Q: What does a binder need when its landing site is greasy in the middle and charged around the edges?

A: It needs oily side chains to cover the oily patch, and charged or polar ones placed where they meet a suitable partner. The target here is an HPt domain-containing protein from an unclassified member of the Verrucomicrobiota, and the binder is a nanobody, a single antibody domain that grips with three loops, CDR1, CDR2 and CDR3. Every structure and every change in binding described here is computed, not measured.

Target sequence: METPDRLSQEKPAVDAAAIERLREIGDGDVAFLKDVFSAFETDTAKRLVAMRETLTAGDFTGLKRAAHTVKGSGLNVGASNLAASCLQLEQLAGSGKLEGAAELIARIEEEFKRVVAELSGFAQG

Starting nanobody: QVQLVESGGGLVQPGRSLRLSCAASGYFLDVLLTAWYRQAPGKQRELVASIFSNGITRYADSVKGRFTISRDNGKNTVYLQMNSLKPEDTAVYYCNVGLREYWGQGTQVTVSS

The two are predicted to dock like this:
């Protein structure tokens, strides 16, 4: 539940301009848009599990890889908050220090849920 | 630094085949969507083929059945196998990731008798 401050500044999880770019790329084909969303949702869910697994294993390379991939996918669907948190995690893993990584992953997981909810709205049509 | 390098273009006769490659560094090609575009002289750049992170592929009607996009994640390379080439396939072919954000320099394909 959002606090009063967040209600006054609530930013969408997904930038609608990015979705309009996706519609243009697909020549208005809704099936293309749904394929993009389906690929994003299934792949990102898998990568979030990989973040948790690689963190537990101390696998810096694997964690960095998963963070990079979700960052790129997030940018493609206009999820700048998701991408920003993934950039932070990618940088942390790249430095070889994992302090704070669990908290970043939790933030990424929460933002992913917001993104998925908003993407479902854009697929109505 | 994201870099995309296309290769495999050339001059070929109609009916022949070419295989284009796009090797990436600084970006993983299994991120959501990777695509091949082409631009013929005097025309706008057009989407030719795309491959999604889950393996789904899509093609422009003009190349469907003749072209195949594929990806080798181990080599971080995407390919375009172009069979039964026609003069109208003559264009510079570009690899693209990031939904038009990152482009290679392109590789020329010329189909002429």
């Amino acid at each position: 539940m959002e606090t009063p401050d967040r209600l006054s500044q609530e930013k969408p999880a997904v930038d609608a301009a990015a979705i309009e770019r996706l519609r243009e790329i697909g020549d208005g084909d809704v099936a293309f848009l749904k394929d993009v969303f389906s690929a994003f949702e299934t792949d990102t869910a898998k990568r979030l599990v990989a973040m948790r697994e690689t963190l537990t294993a101390g696998d810096f390379t694997g964690l960095k890889r998963a963070a990079h991939t979700v960052k790129g996918s997030g940018l493609n669907v206009g999820a700048s908050n998701l991408a920003a948190s993934c950039l932070q995690l990618e940088q942390l893993a790249g430095s070889g220090k994992l302090e704070g990584a669990a908290e970043l992953i939790a933030r990424i997981e929460e933002e992913f849920k917001r993104v998925v909810a908003e993407l479902s709205g854009f697929a109505q049509g | 630094q994201v870099q995309l390098v296309e290769s495999g273009g050339g001059l070929v006769q109609p009916g022949r085949s070419l295989r284009l490659s796009c090797a990436a560094s600084g970006y993983f090609l299994d991120v959501l969507l990777t695509a091949w575009y082409r631009q013929a002289p005097g025309k706008q750049r057009e989407l030719v083929a795309s491959i999604f992170s889950n393996g789904i592929t899509r093609y422009a009607d003009s190349v469907k059945g003749r072209f195949t996009i594929s990806r080798d994640n181990g080599k971080n390379t995407v390919y375009l196998q172009m069979n039964s080439l026609k003069p109208e396939d003559t264009a510079v072919y570009y690899c693209n990731v990031g939904l038009r954000e990152y482009w290679g320099q392109g590789t020329q394909v010329t189909v002429s008798s």

Residues are numbered sequentially along each chain. The target's site is mostly helical. Leu22, Ile25, Phe32, Val36, Ala39 and Phe40 supply greasy surface, Asp29, Asp35 and Asp43 carry negative charge, and Arg47 and Arg65 carry positive charge. Each trial is compared with the reference, meaning the best design so far.

Q: Trial 1 makes the swap R100V in the binder's CDR3, putting a short greasy side chain where a long charged one stood. What happens to binding?

A: The swap is predicted to impair binding, so the starting design stays the reference. Arg100 lies against the target's Ile25, while Val100 only just reaches Arg21. Elsewhere, the binder's Tyr27 gains His68, but its Val31 lets go of Thr69, Gly72 and Ser73. A likely reason is that valine is too short to keep the arginine's contact.

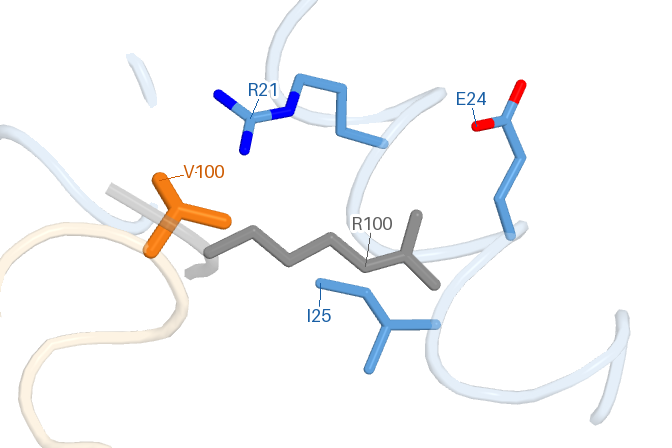
Close-up of R100V near the target's Arg21, Glu24 and Ile25, with the old side chain in gray, the new one in orange and the target's residues in blue. Here and below, any dashes link polar atoms that lie close in one sampled model; the description keeps to bonds found in a majority of the models.

Q: Trial 2 combines two swaps, D30T in CDR1 and F52A in CDR2. How does the pair fare?

A: The predicted effect is negative, and the reference is unchanged. Asp30 forms salt bridges with the target's Arg47 and Arg65; Thr30 instead touches Thr69 and Gly72. Phe52 covers Phe32, Asp35, Val36 and Ala39, whereas Ala52 has only faint contact with Asp35 and Ala39. The binder also settles differently, and Ser53 gains a hydrogen bond to Asp43. Lost charge pairing and lost greasy surface could both contribute, and the trial cannot separate them.

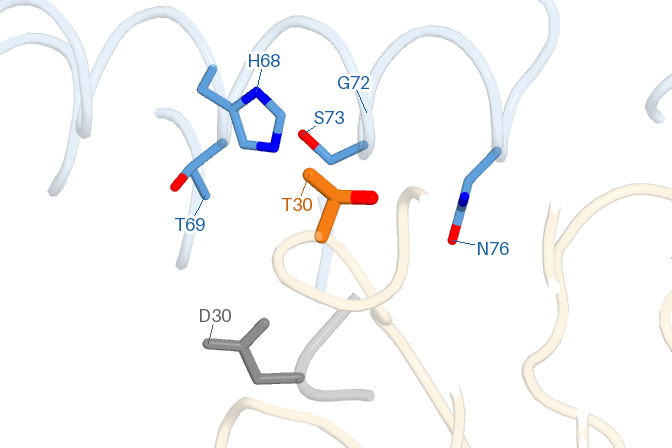
Close-up of D30T, with the old binder laid onto the new pose, near the target's His68, Thr69, Gly72, Ser73 and Asn76.

Q: Trial 3 changes one CDR2 residue, S53I, trading a small polar side chain for a larger greasy one. Is that a good exchange here?

A: Binding is predicted to improve, and this design becomes the new reference. Ser53 touches only the target's Asp43; Ile53 keeps that contact and adds Ala39. The binder's Val31 gives up Thr69, Gly72 and Ser73, a loss the design seems to tolerate. The added greasy contact with Ala39 probably helps.

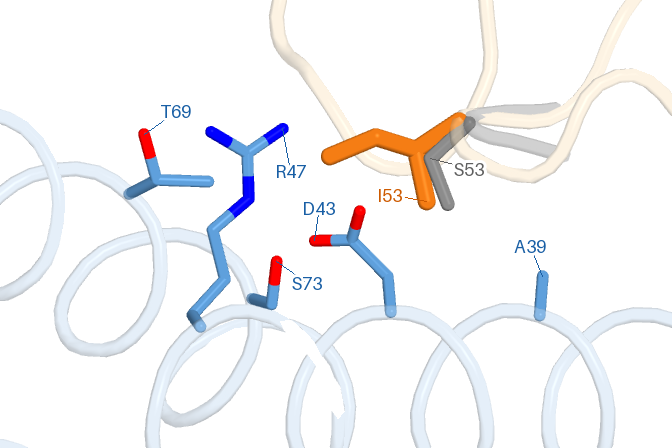
Close-up of S53I near the target's Ala39, Asp43, Arg47, Thr69 and Ser73.

Q: Trial 4 makes L32H in CDR1 together with I53K in CDR2, so two greasy residues give way to polar ones. What is the result?

A: The pair is predicted to impair binding badly, and the reference stays. Leu32 sits among the target's Val36, Ala39, Phe40 and Asn76. His32 turns to Gly72, Ser73 and Asn76, with side-chain hydrogen bonds to Asn76 and to the backbone of Gly72. Lys53 forms a salt bridge with Asp43 but loses Ala39. The pose shifts, and Arg58 drops its salt bridge with Asp35. The new polar bonds apparently do not repay the lost greasy contact, though the two swaps cannot be judged apart.

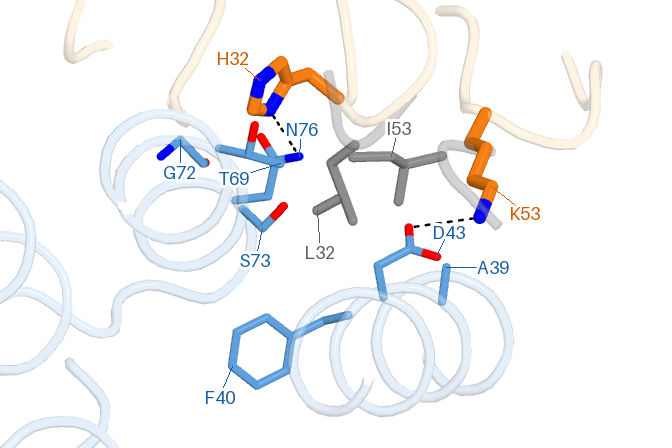
Close-up of L32H and I53K near the target's Ala39, Phe40, Asp43, Gly72, Ser73 and Asn76.

Q: Trial 5 pairs F52G with R58T, both in CDR2. Can the loop manage with these smaller side chains?

A: The predicted effect is strongly negative, and the reference does not change. Phe52 covers Phe32, Asp35, Val36 and Ala39, while Arg58 pairs with Asp29 and Asp35 and lies on Phe32. With both replaced, the model cannot place the binder reliably, so no new contacts can be read. Losing a greasy anchor and a positive charge together is a plausible cause, but the blame cannot be divided.

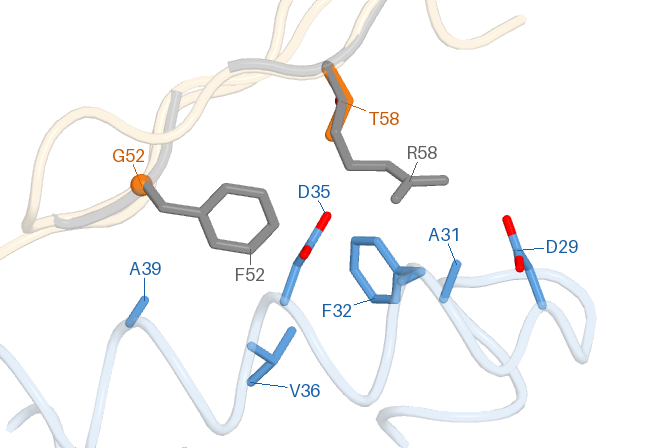
Close-up of F52G and R58T, with the variant laid onto the earlier design's pose, near the target's Asp29, Phe32, Asp35, Val36 and Ala39.

Q: Trial 6 makes L32R, a single swap that brings a long, positively charged side chain into CDR1. Does the site accept it?

A: Binding is predicted to get worse, so the reference holds. Arg32 abandons Val36, Ala39 and Phe40 for Gly72 and Leu75, with side-chain hydrogen bonds to Asn76 and to the backbone of Gly72. The pose moves, and contacts from Leu33 to Phe32, Phe52 to Asp35 and Ile53 to Asp43 disappear. A charged side chain is probably a poor match for the greasy pocket that Leu32 occupies.

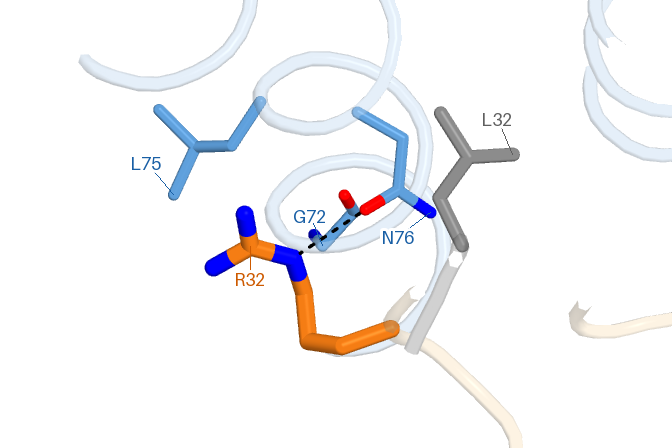
Close-up of L32R, with the old binder laid onto the new pose, near the target's Gly72, Leu75 and Asn76.

Q: Trial 7 tries L32N, which is polar like the previous swap but shorter and uncharged. How does it compare with the leucine?

A: It is predicted to impair binding by a wide margin, and the reference remains. Asn32 hydrogen-bonds to the target's Asn76 and touches Gly72, but loses Val36, Ala39 and Phe40. The pose shifts again: Leu33 and Leu47 gain Ile25, while Phe52 loses Asp35. Removing the charge does not rescue the position, which suggests that polarity itself is costly here.

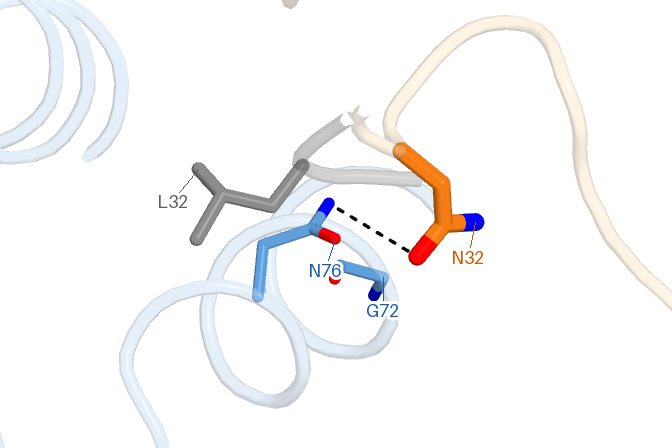
Close-up of L32N, with the old binder laid onto the new pose, near the target's Gly72 and Asn76.

Q: Trial 8 joins L33W in CDR1 to I53L in CDR2. All four residues involved are largely greasy, so does the exchange matter?

A: It does: the predicted effect is negative and large, and the reference is kept. Leu33 rests on the target's Phe32, while Trp33 rests on Ile25 instead. Leu53 still meets Asp43 but no longer Ala39. Shape and size may matter here as well as greasiness, but the trial does not show which swap does the harm.

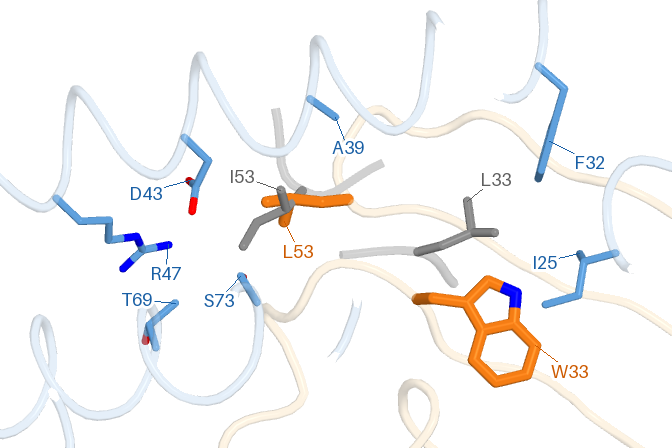
Close-up of L33W and I53L near the target's Ile25, Phe32, Ala39 and Asp43.

Q: Trial 9 returns to CDR3 with R100K, one long positive side chain for another. Is there any difference?

A: Hardly any: the predicted effect is neutral, and the reference is not replaced. Both Arg100 and Lys100 lie against the target's Ile25, and no other contact changes. Similar length and the same charge probably make the two interchangeable here.

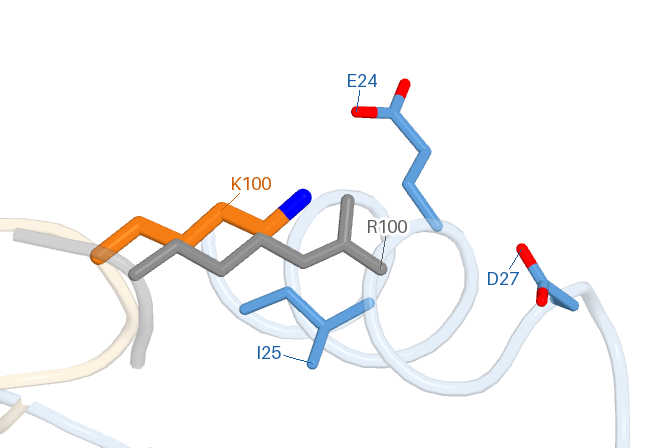
Close-up of R100K near the target's Glu24, Ile25 and Asp27.

Q: Trial 10 makes I53A alone, trimming the CDR2 side chain while leaving it nonpolar. What does the trimming do?

A: The swap is predicted to impair binding, and Ile53 stays in the reference. Ala53 keeps the contact with Asp43 but loses the one with Ala39. The smaller side chain offers less greasy surface, which is a likely reason for the drop.

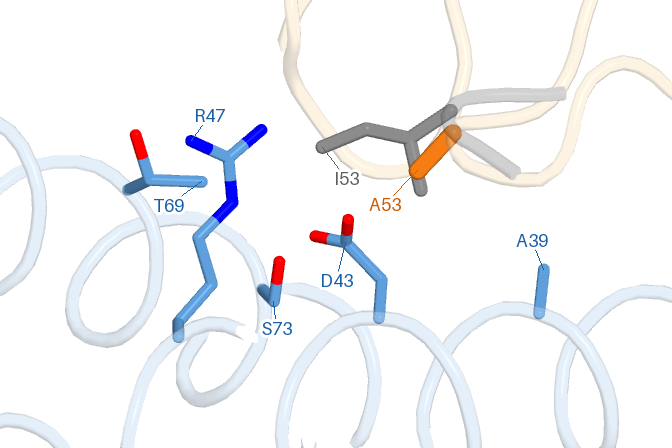
Close-up of I53A near the target's Ala39, Asp43, Arg47, Thr69 and Ser73.

Q: Trial 11 combines L32V in CDR1 with L99F in CDR3, one residue becoming smaller and the other larger. Do they balance?

A: No, binding is predicted to be far worse, and the reference stands. Val32 keeps Val36, Phe40 and Asn76, gains Ser73 and a backbone hydrogen bond to Asn76, and loses Ala39. Phe99 keeps Leu22, Ile25 and Asn76 and adds Val36. These contacts do not explain so large a drop, and neither swap can be singled out.

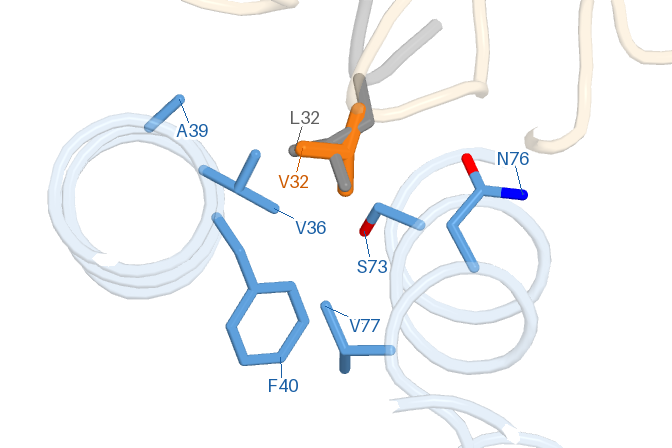
Close-up of L32V near the target's Val36, Ala39, Phe40, Ser73 and Asn76.

Q: Trial 12 puts ring-bearing, partly polar residues in two loops at once, L32Y in CDR1 and I53H in CDR2. How do they do?

A: The pair has a strongly negative predicted effect, so the reference is unchanged. Tyr32 touches only Gly72, leaving Val36, Ala39, Phe40 and Asn76. His53 hydrogen-bonds to Asp43 but gives up Ala39. The pose shifts, and Phe52 loses both Asp35 and Ala39. Lost greasy contact is the likely theme, shared between the two swaps in unknown proportion.

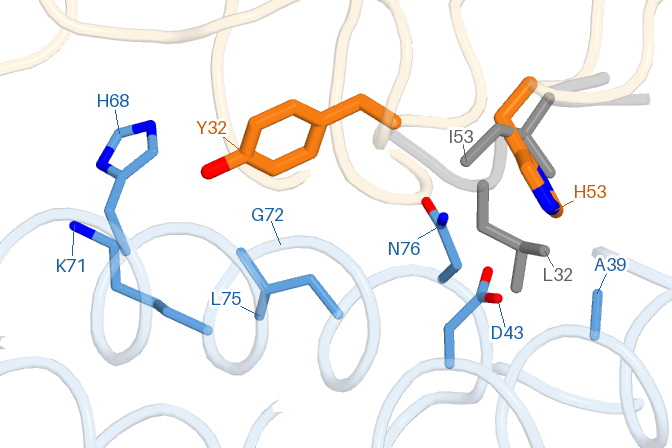
Close-up of L32Y and I53H, with the old binder laid onto the new pose, near the target's Ala39, Asp43, Gly72 and Asn76.

Q: Trial 13 makes F52L in CDR2, replacing an aromatic side chain with a smaller, still greasy one. Is the ring needed?

A: Apparently not: the swap is predicted to improve binding, and it enters the reference. Leu52 gives up Phe32 but keeps Asp35, Val36 and Ala39. Arg58 exchanges its salt bridge with Asp35 for a hydrogen bond to the backbone of Gly26, and the backbone of the binder's Gly98 gains one to Asn76. Leucine probably preserves enough greasy contact while allowing these neighbors to adjust.

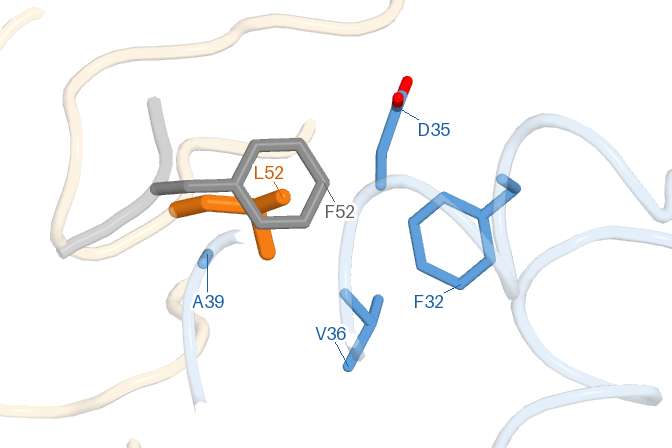
Close-up of F52L near the target's Phe32, Asp35, Val36 and Ala39.

Q: Trial 14 repeats L32N, now alongside Leu52. Does the new setting change the answer?

A: It does not; binding is again predicted to be much worse, and the reference stays. This time Asn32 remains near Phe40, Ser73 and Asn76, and its side chain hydrogen-bonds to the backbone of Val36, but it no longer packs against Val36 or Ala39. The hydrogen bonds from Arg58 to Gly26 and from Gly98 to Asn76 are lost too. A polar side chain still seems ill-suited to this greasy spot.

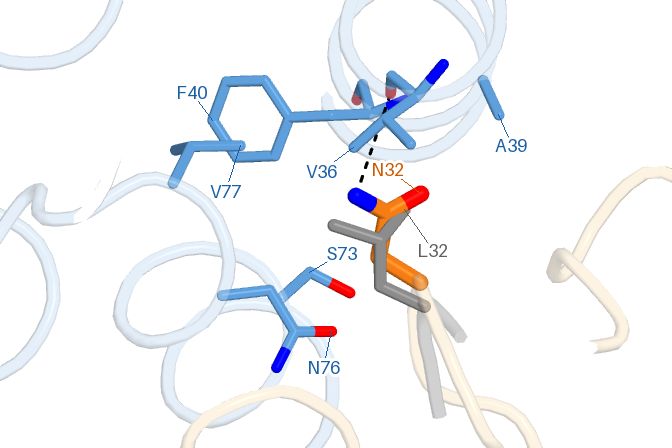
Close-up of L32N, in the design carrying Leu52, near the target's Val36, Ala39, Phe40, Ser73 and Asn76.

Q: Trial 15 makes N54D in CDR2, which adds a negative charge with little change in size. What does the charge do?

A: The predicted effect is negative, and Asn54 is retained. Both Asn54 and Asp54 touch the target's Ala39, so the direct contact is the same. Arg58 gains packing on Asp29, while Asp30 loses Thr69. One possible reason is repulsion, since this site already holds several acidic residues.

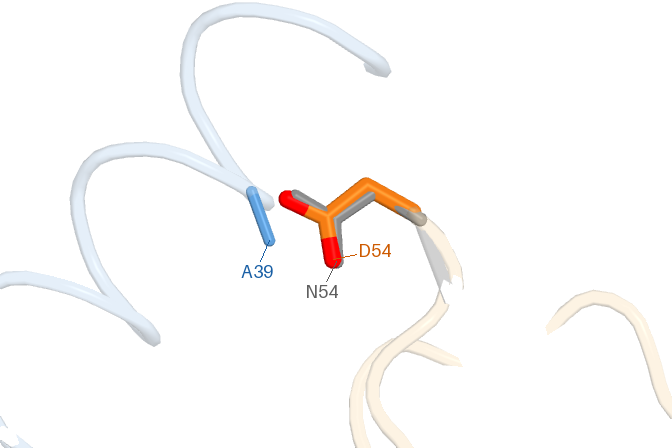
Close-up of N54D near the target's Ala39.

Q: Trial 16 makes R100G in CDR3, removing the side chain altogether. Is it missed?

A: Yes, binding is predicted to suffer, and the reference keeps Arg100. Yet in this reference Arg100 has no steady contact with the target, and neither does Gly100. Losses appear elsewhere: Asp30 leaves Thr69, and both Leu52 and Ile53 leave Ala39. Why a distant swap should have this effect is not clear from the contacts.

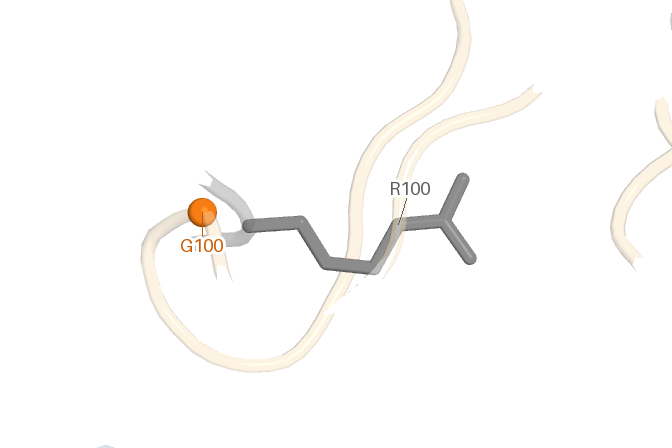
Close-up of R100G, where no target residue is close enough to be drawn.

Q: Trial 17 makes R58N in CDR2, so a long positive side chain becomes a short neutral one. What follows?

A: Binding is predicted to be impaired severely, and the reference is unchanged. Arg58 forms a salt bridge with Asp29, hydrogen-bonds to the backbone of Gly26 and packs on Gly26 and Phe32. Asn58 has only a faint contact with Phe32, and Gly98 loses its hydrogen bond to Asn76. Without a positive charge, asparagine cannot replace the salt bridge, which probably accounts for much of the loss.

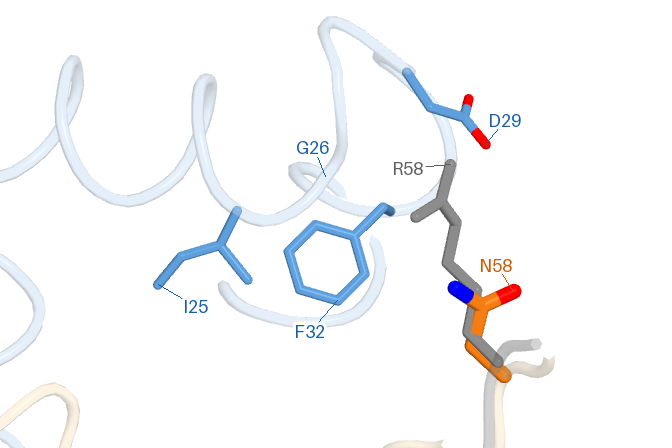
Close-up of R58N near the target's Ile25, Gly26, Asp29 and Phe32.

Q: Trial 18 brings in two aromatic residues, L33F in CDR1 and L99F in CDR3. How does the site receive them?

A: The pair is predicted to improve binding, and the design becomes the reference. Leu33 touches Ile25, whereas Phe33 packs on Phe32. Phe99 keeps Leu22, Ile25 and Asn76 and adds Val36. Arg100 regains Ile25, although Leu32 loses Val36 and Asn76. Larger greasy surfaces may suit these positions, but the credit belongs to the pair.

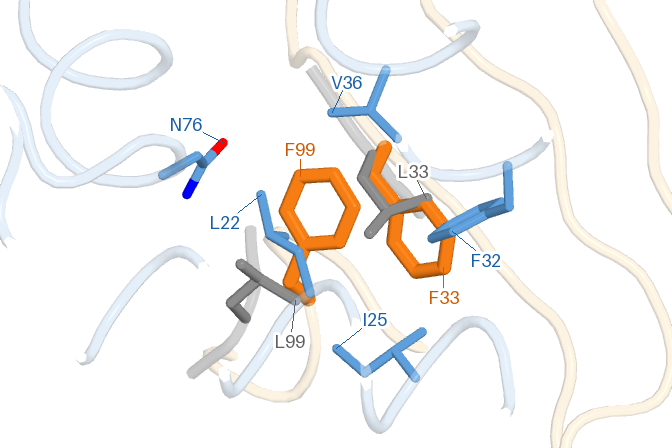
Close-up of L33F and L99F near the target's Leu22, Ile25, Phe32, Val36 and Asn76.

Q: Trial 19 makes L32F, placing another aromatic side chain in CDR1. Does it follow the same pattern?

A: It does not; the swap is predicted to impair binding, and Leu32 stays. Phe32 of the binder keeps Ala39, Phe40 and Ser73 and adds Val36, Asn76 and Val77, while Arg100 loses Ile25. More contacts accompany a worse prediction, so the contact pattern alone does not explain the result.

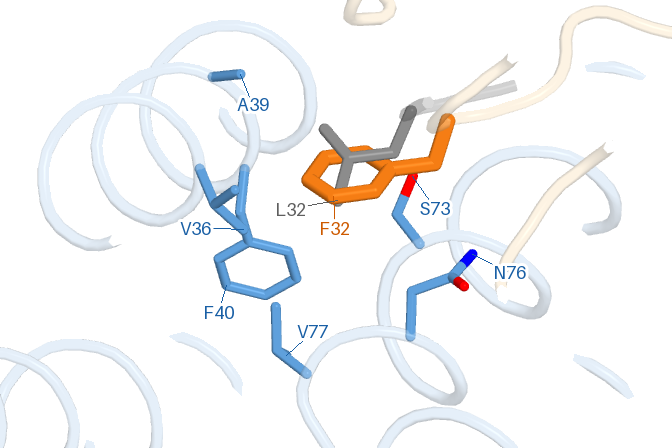
Close-up of L32F near the target's Val36, Ala39, Phe40, Ser73, Asn76 and Val77.

Q: Which design is the overall best?

A: It is the one from trial 18, which carries L33F, F52L, S53I and L99F. Its binding is predicted to be far better than the starting design's.

Best design: QVQLVESGGGLVQPGRSLRLSCAASGYFLDVLFTAWYRQAPGKQRELVASILINGITRYADSVKGRFTISRDNGKNTVYLQMNSLKPEDTAVYYCNVGFREYWGQGTQVTVSS

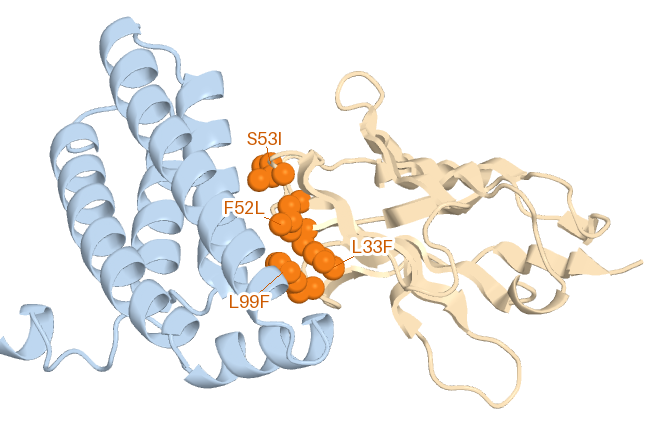
The whole final complex, with the target in pale blue, the binder in pale orange and the side chains that differ from the start as orange spheres.

Q: What, then, does this target want from a binder?

A: The predictions favor a greasy core with charges held at particular points. Position 32 wants leucine: every replacement tried there fares worse, polar or aromatic, though valine and tyrosine were tested only alongside other swaps. Position 52 favors leucine over phenylalanine, and position 53 favors isoleucine over serine or alanine. Phenylalanine at 33 and 99 does well as a pair, with neither proven alone.

Among the charged positions, Arg58 has the clearest support, facing Asp29. Asp30 pairs with Arg47 and Arg65 and looks worth keeping, though it was never tested alone. Position 100 accepts arginine or lysine, but not valine or glycine.

The things to avoid are polar residues at 32, a lost positive charge at 58 and an added negative charge at 54. A new hydrogen bond or salt bridge is no guarantee of a gain if greasy contact is lost with it, and neither is a longer list of contacts.